# Mutating a nanobody against a UspA-family protein

The starting design is a nanobody modelled against a UspA-family nucleotide-binding protein from Methanonatronarchaeia. Every structure and binding outcome here is computed, not measured.

Target sequence: MKVLAPVRYPILEQGRRTLIKAKEIALENEAELVILYVNLFQDGDDIKKIELRREVERLIDGYPAQYIIKEGFLVEEVILDEIVRQNPDLVVLGKNQESKWKRLLKSLIKTEANRYFPNVEKYIKDRADTEIIVVD

Starting nanobody: QVQLVESGGGLVQAGGSLRLSCVVSGSSISTNSAGWYRQAPGKQRELVAAISIISETIYVDSVKGRFTISKDNAKKTVYLQMNSLKPEDTADYFCNLRLFASDRSSVWGQGTQVTVSS

Modelled complex:
Amino acid sequence: MKVLAPVRYPILEQGRRTLIKAKEIALENEAELVILYVNLFQDGDDIKKIELRREVERLIDGYPAQYIIKEGFLVEEVILDEIVRQNPDLVVLGKNQESKWKRLLKSLIKTEANRYFPNVEKYIKDRADTEIIVVD
Amino acid sequence: QVQLVESGGGLVQAGGSLRLSCVVSGSSISTNSAGWYRQAPGKQRELVAAISIISETIYVDSVKGRFTISKDNAKKTVYLQMNSLKPEDTADYFCNLRLFASDRSSVWGQGTQVTVSS
């Protein structure tokens, strides 16, 4: 079982609850936990990755996790791409991030992209059944 | 197999305009995000503008209101309209395509030079 949990810096209250929930699910299911840090190109390089990892490790009480850093232009775009690449069983999202992710997915299904590249539609449809756990 | 070819650079006086084009072959741009970057002599490559897979646009502060990124999916072309050019905009301009889903790599073009004289 694989659980994917996206994180942004700074880790605010919703981010903390999201990470704690992801760890609880992973612990209960003896699951592989993947922490996805999304680094946006427009934000620059001011984020200290060592400090981010230390903060996450404290929040998940040292639960073993794979830490992945990915770059992109939109957080929800990077999350969707990583869902397709990792094929996780569960993704844990904060309420705001889940809403943005759903809007992106609906837009991709509706766009003329489906006419030119039906493989993208297939990947999205195949991943539409990935379970999303939402944290308020 | 994915290739990007930039064009539209050149020498222009301050206050002038240029339109850069990035023609993509070997892939669609309708399901990929794209960006324009620039590199001035002795400096690191920096993002200028990006357009997401849902056509949301992102600009760095130094070009907001002056530059416009757009794309034409049918022509497989990404554009950068640069207005009110300043000498500090002088750089090599590079197109980047971020491939979605099956290949995590970015693809870069070879660049087009923009020189803005005062």

Numbering is sequential along each chain, without antibody conventions. The nanobody's CDR1 rests on target A113 and F117. CDR2 covers the target's F73–L74 loop and helical residues E77, L104 and L108, while CDR3 meets target L80, D81 and V120. All mutations are in the nanobody, and each variant is compared with the baseline, the best design so far.

## 1. G35N and I53W

In CDR1, G35 grazes target F73. In CDR2, I53 lies against target E77, L104 and L108, its backbone hydrogen-bonding to E77. What happens when both grow?

Result: Predicted affinity falls sharply, and no reliable pose emerges. Either larger side chain could crowd the interface.

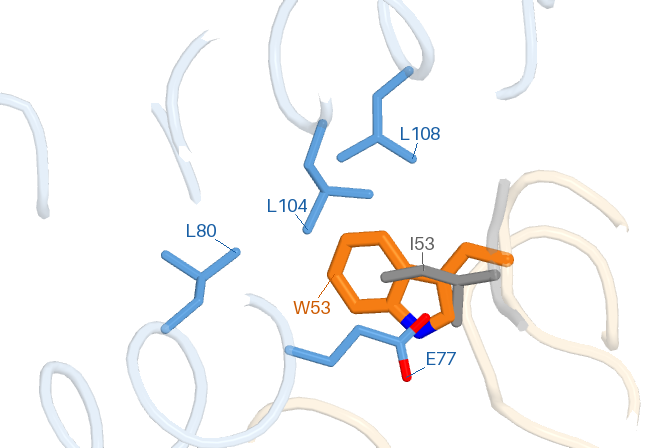
I53W near target E77, L80, L104 and L108, with the old side chain gray, the new one orange and target residues blue. The close-ups each come from a single predicted structure, whose polar contacts are dashed; only those that persist from model to model count as bonds in the text.

## 2. T31I and I53R

T31 in CDR1 touches target A113 and F117. How does isoleucine fare here, paired with arginine at 53, beside target E77 and the leucines?

Result: The variant is inferior by the score, and its placement is uncertain. Arginine may suit the leucines poorly, but the two effects cannot be separated.

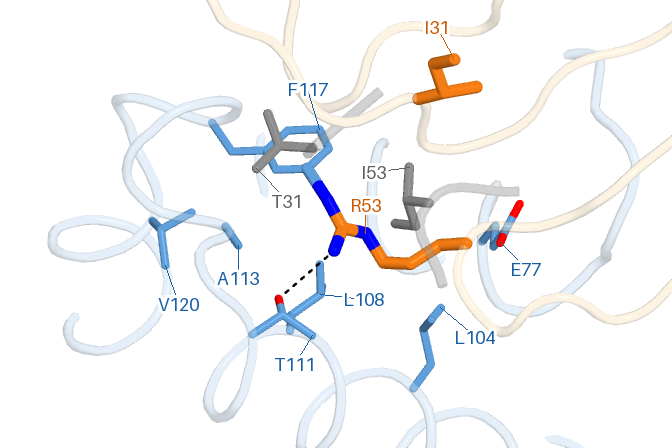
I53R and T31I among target E77, L104, L108, A113 and F117.

## 3. S27F and S52F

S27 in CDR1 has no consistent target contact, while S52 in CDR2 rests on target L74. What do two phenylalanines do?

Result: Predicted affinity decreases greatly, with no dependable pose. A ring at 52 may be too bulky for the target loop, though S27F could also contribute.

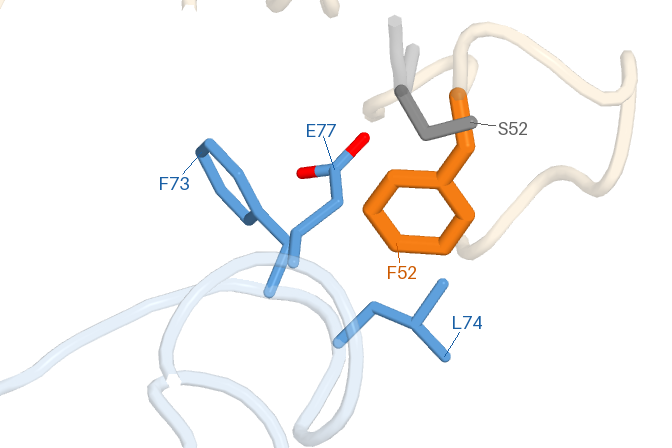
S52F beside target F73, L74 and E77.

## 4. F100V

F100 in CDR3 sits against target L80, D81 and V120. How does a smaller hydrophobic residue compare?

Result: Predicted affinity falls, and the pose is unresolved. Valine probably cannot span the gap between target helices as the ring does.

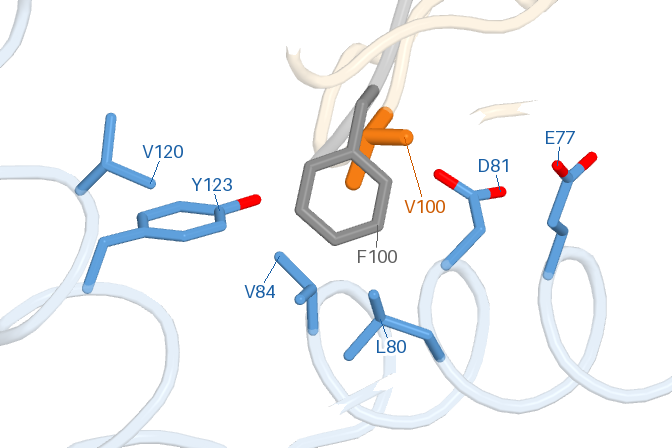
F100V with target L80, D81, V84, V120 and Y123.

## 5. R98G

R98 in CDR3 hydrogen-bonds to the target's E71 backbone, touches its G72 and forms a salt bridge with its D81. What follows from removing the side chain?

Result: The variant is far inferior by the score and has no trustworthy pose. Glycine gives up both reach and charge, and may also loosen CDR3.

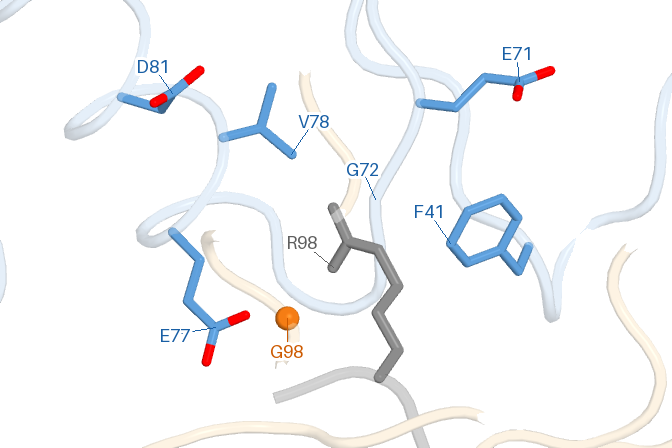
R98G with target F41, E71, G72 and D81.

## 6. S52T

S52 contacts target L74. What does one added methyl group change?

Result: Predicted affinity rises, and S52T enters the baseline. T52 touches both target F73 and L74, suggesting a snugger fit against this hydrophobic loop. Nanobody E56 is no longer close to the like-charged target E76. Nanobody R98 now lies against target F41 and F73 and loses its salt bridge, which therefore seems dispensable.

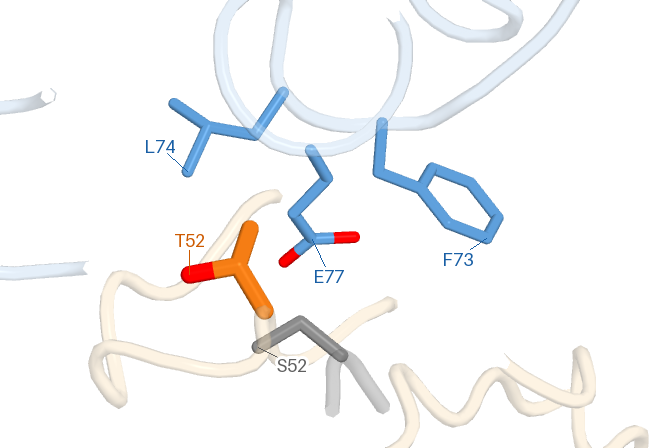
S52T beside target F73, L74 and E77.

## 7. S102N

In this baseline, the backbone of S102 in CDR3 hydrogen-bonds to target R85. How does asparagine compare?

Result: Predicted affinity decreases. N102 lacks that bond and only brushes target D81. Since the bond involved the backbone, the mutation may act by shifting the loop.

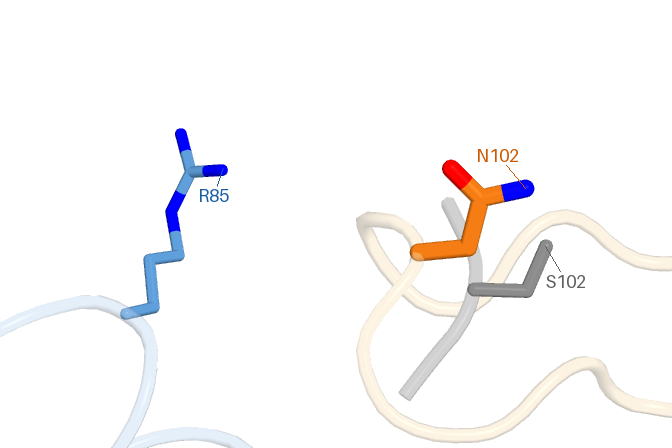
S102N near target R85.

## 8. A50E

A50 in CDR2 lies against target F73. What is the effect of glutamate?

Result: Predicted affinity falls steeply, and the model settles on no convincing pose. Burying a larger, charged group against an aromatic ring is probably costly.

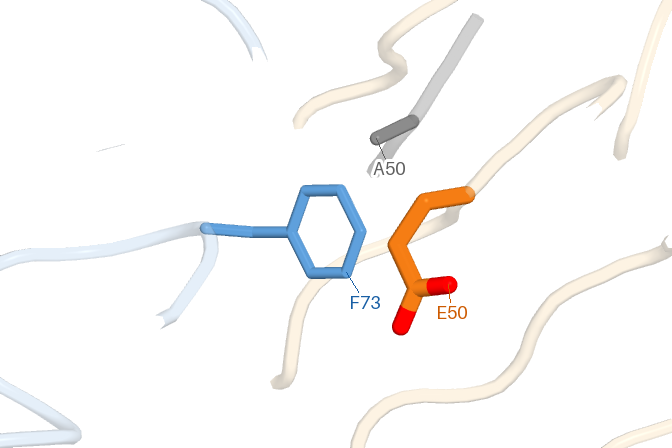
A50E next to target F73.

## 9. S30Y and S55G

S30 in CDR1 now just grazes target E112, and S55 in CDR2 makes no stable target contact. How do tyrosine and glycine fare together?

Result: The variant is superior by the score, and both mutations are kept. Y30 reaches target F117, while G55 stays out of contact. Aromatic packing is a plausible cause, although glycine could help by easing the CDR2 turn.

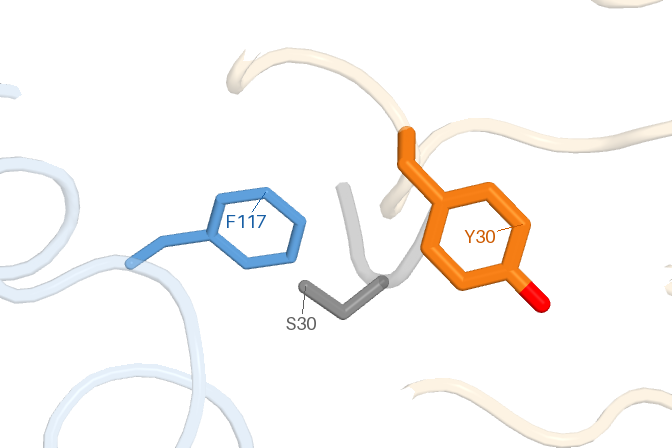
S30Y near target F117, with the old nanobody laid onto the new pose.

## 10. S33D

S33 in CDR1 touches target F73 and hydrogen-bonds to target E77 through both side chain and backbone. What does aspartate do here?

Result: Predicted affinity decreases. D33 still meets target F73, but replaces the hydrogen bonds with a negative charge beside E77. Repulsion likely outweighs the salt bridges gained elsewhere, from nanobody D103 to target R85 and nanobody R104 to target E77.

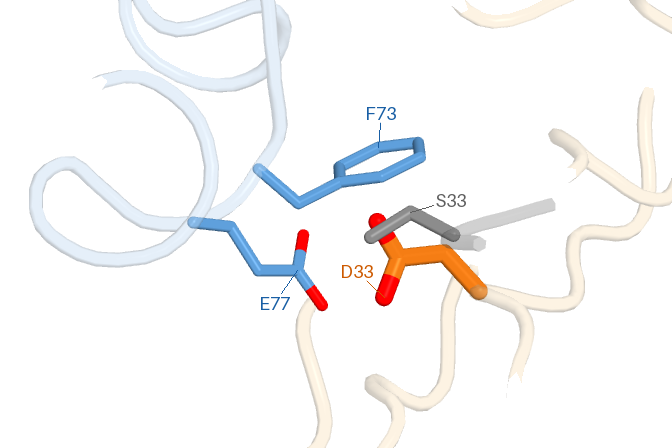
S33D with target F73 and E77.

## 11. Y30S and L99R

Y30 rests on target F117, and L99 in CDR3 lightly touches target D81. What happens with serine restored at 30 and arginine at 99?

Result: By the score, this variant is greatly inferior. S30 only skims target E112, A113 and Y116, and R99 finds no lasting partner. The loss is consistent with a useful tyrosine, but L99R may share the responsibility.

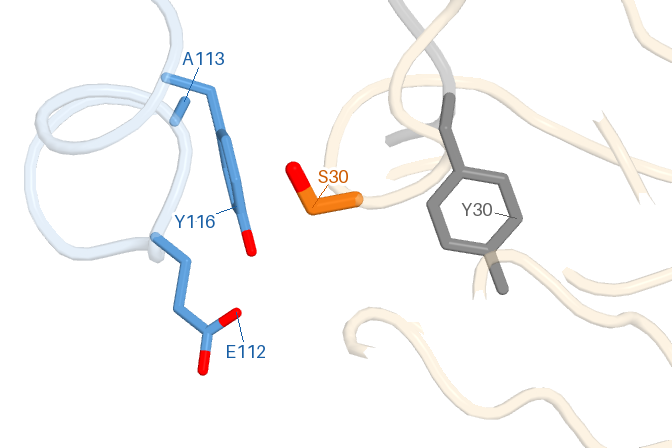
Y30S near target E112, A113 and Y116, with the old nanobody laid onto the new pose.

## 12. T31L

T31 contacts target F117. How does leucine perform?

Result: Predicted affinity increases, so T31L joins the baseline. L31 keeps target F117 and extends to Y123. Neighbouring Y30 gains contact with target V120 and a hydrogen bond to the target's L108 backbone. The longer nonpolar side chain appears to seat CDR1 more fully on this hydrophobic patch.

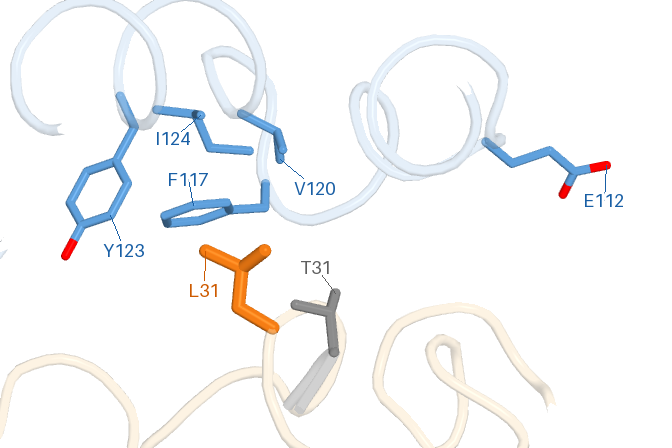
T31L among target F117, V120, Y123 and I124.

## 13. I53M and R98F

I53 now lies against target E77 and L108, and R98 against target F41 and F73. What comes of methionine and phenylalanine in their places?

Result: Predicted affinity falls substantially. M53 keeps its predecessor's contacts, adding target L104 and a backbone bond to E77, while F98 retains only target F41. This hints at R98F as the cause, perhaps through lost reach or lost positive charge near an acidic surface, but neither mutation is tested alone.

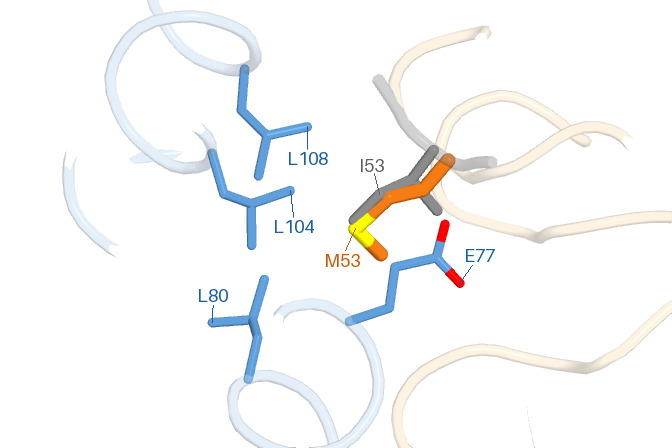
I53M with target E77, L80, L104 and L108.

## 14. I53E

I53 bridges target E77 and L108. What does glutamate do as the sole mutation?

Result: Predicted affinity decreases sharply. E53 makes a backbone bond to target E77, but brings a like charge close to it and loses target L108. Repulsion and reduced hydrophobic packing probably both contribute.

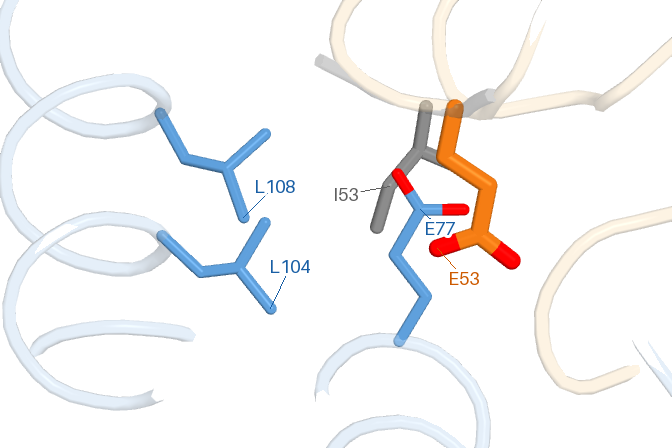
E53 from the I53E mutation, beside target E77, L104 and L108.

## 15. L31D

L31 sits against target F117 and Y123. How does aspartate compare?

Result: The variant is markedly inferior by the score. D31 forms a salt bridge with target R115 but leaves both rings, and nanobody Y30 loses its contacts with target L108, A113 and V120. The charge pair seems a poor trade for this packing.

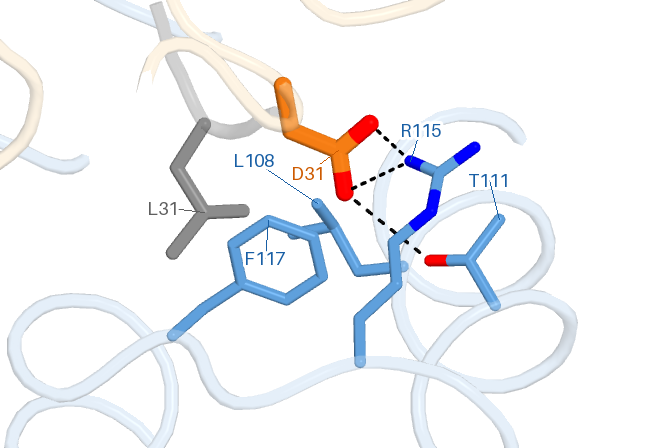
L31D near target L108, R115 and F117, with the old nanobody laid onto the new pose.

## 16. S33L

S33 hydrogen-bonds to target E77. What is the effect of leucine?

Result: There is a large fall in predicted affinity, and no pose can be trusted. Taken with S33D, this suggests that the site has little room for anything beyond serine.

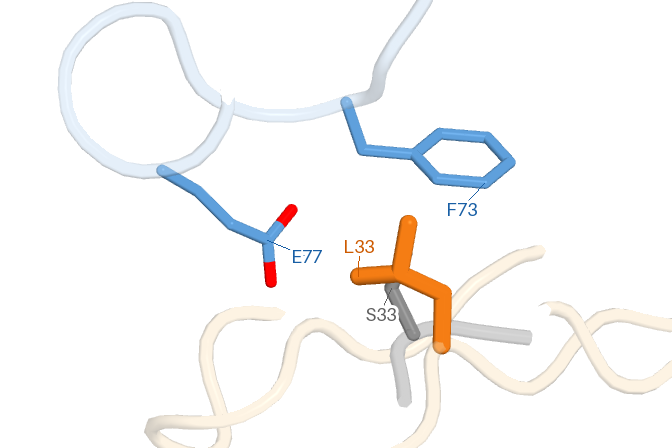
S33L with target F73 and E77.

## 17. E56N

E56 in CDR2 makes only glancing contact with target L74. What does a neutral amide change?

Result: Predicted affinity rises, and E56N is retained. N56 touches target L74 just as lightly. Nanobody I54 gains a backbone bond to target E77, while S33 loses its bond to E77 and I53 loses target L108. The contacts do not clearly explain the gain, though less negative charge near an acidic surface may help.

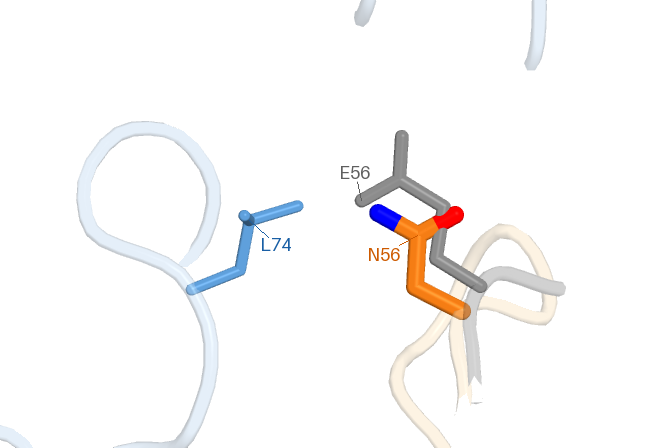
E56N near target L74.

## The final design

The best design overall carries S30Y, T31L, S52T, S55G and E56N. It is far superior to the start by the score, and its interface is predicted with confidence.

Final nanobody: QVQLVESGGGLVQAGGSLRLSCVVSGSSIYLNSAGWYRQAPGKQRELVAAITIIGNTIYVDSVKGRFTISKDNAKKTVYLQMNSLKPEDTADYFCNLRLFASDRSSVWGQGTQVTVSS

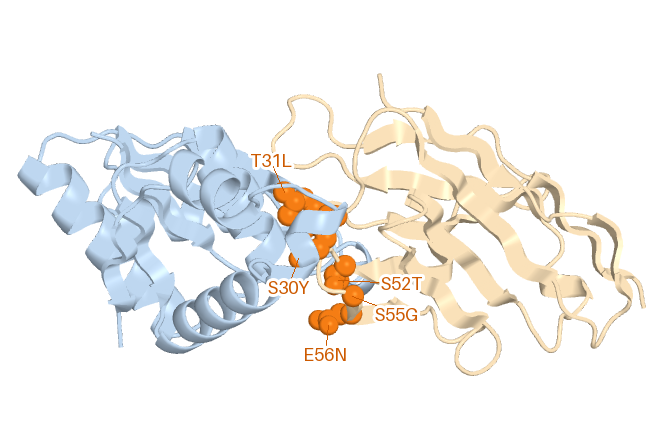
The final complex, with the target pale blue, the nanobody pale orange and side chains that differ from the start as orange spheres.

## What this target wants

The predictions favor large hydrophobic side chains against the target's helical patch of L108, F117, V120 and Y123. Leucine at nanobody position 31 has direct support, while tyrosine at 30 is supported only by paired mutations. Phenylalanine at 100 is preferred to valine against target L80, D81 and V84.

Around target F73, L74 and E77, the models favor compact, uncharged nanobody residues: serine at 33, alanine at 50 and threonine at 52. Isoleucines at 53 and 54 combine packing with backbone bonds to target E77. In CDR3, arginine at 98 and serine at 102 fare better than the alternatives tried, and in CDR2 asparagine at 56 outperforms glutamate.

The predictions chiefly argue against acidic residues at nanobody positions 31, 33, 50 and 53, against bulk at 33 and possibly 52, and against trading hydrophobic packing for a salt bridge.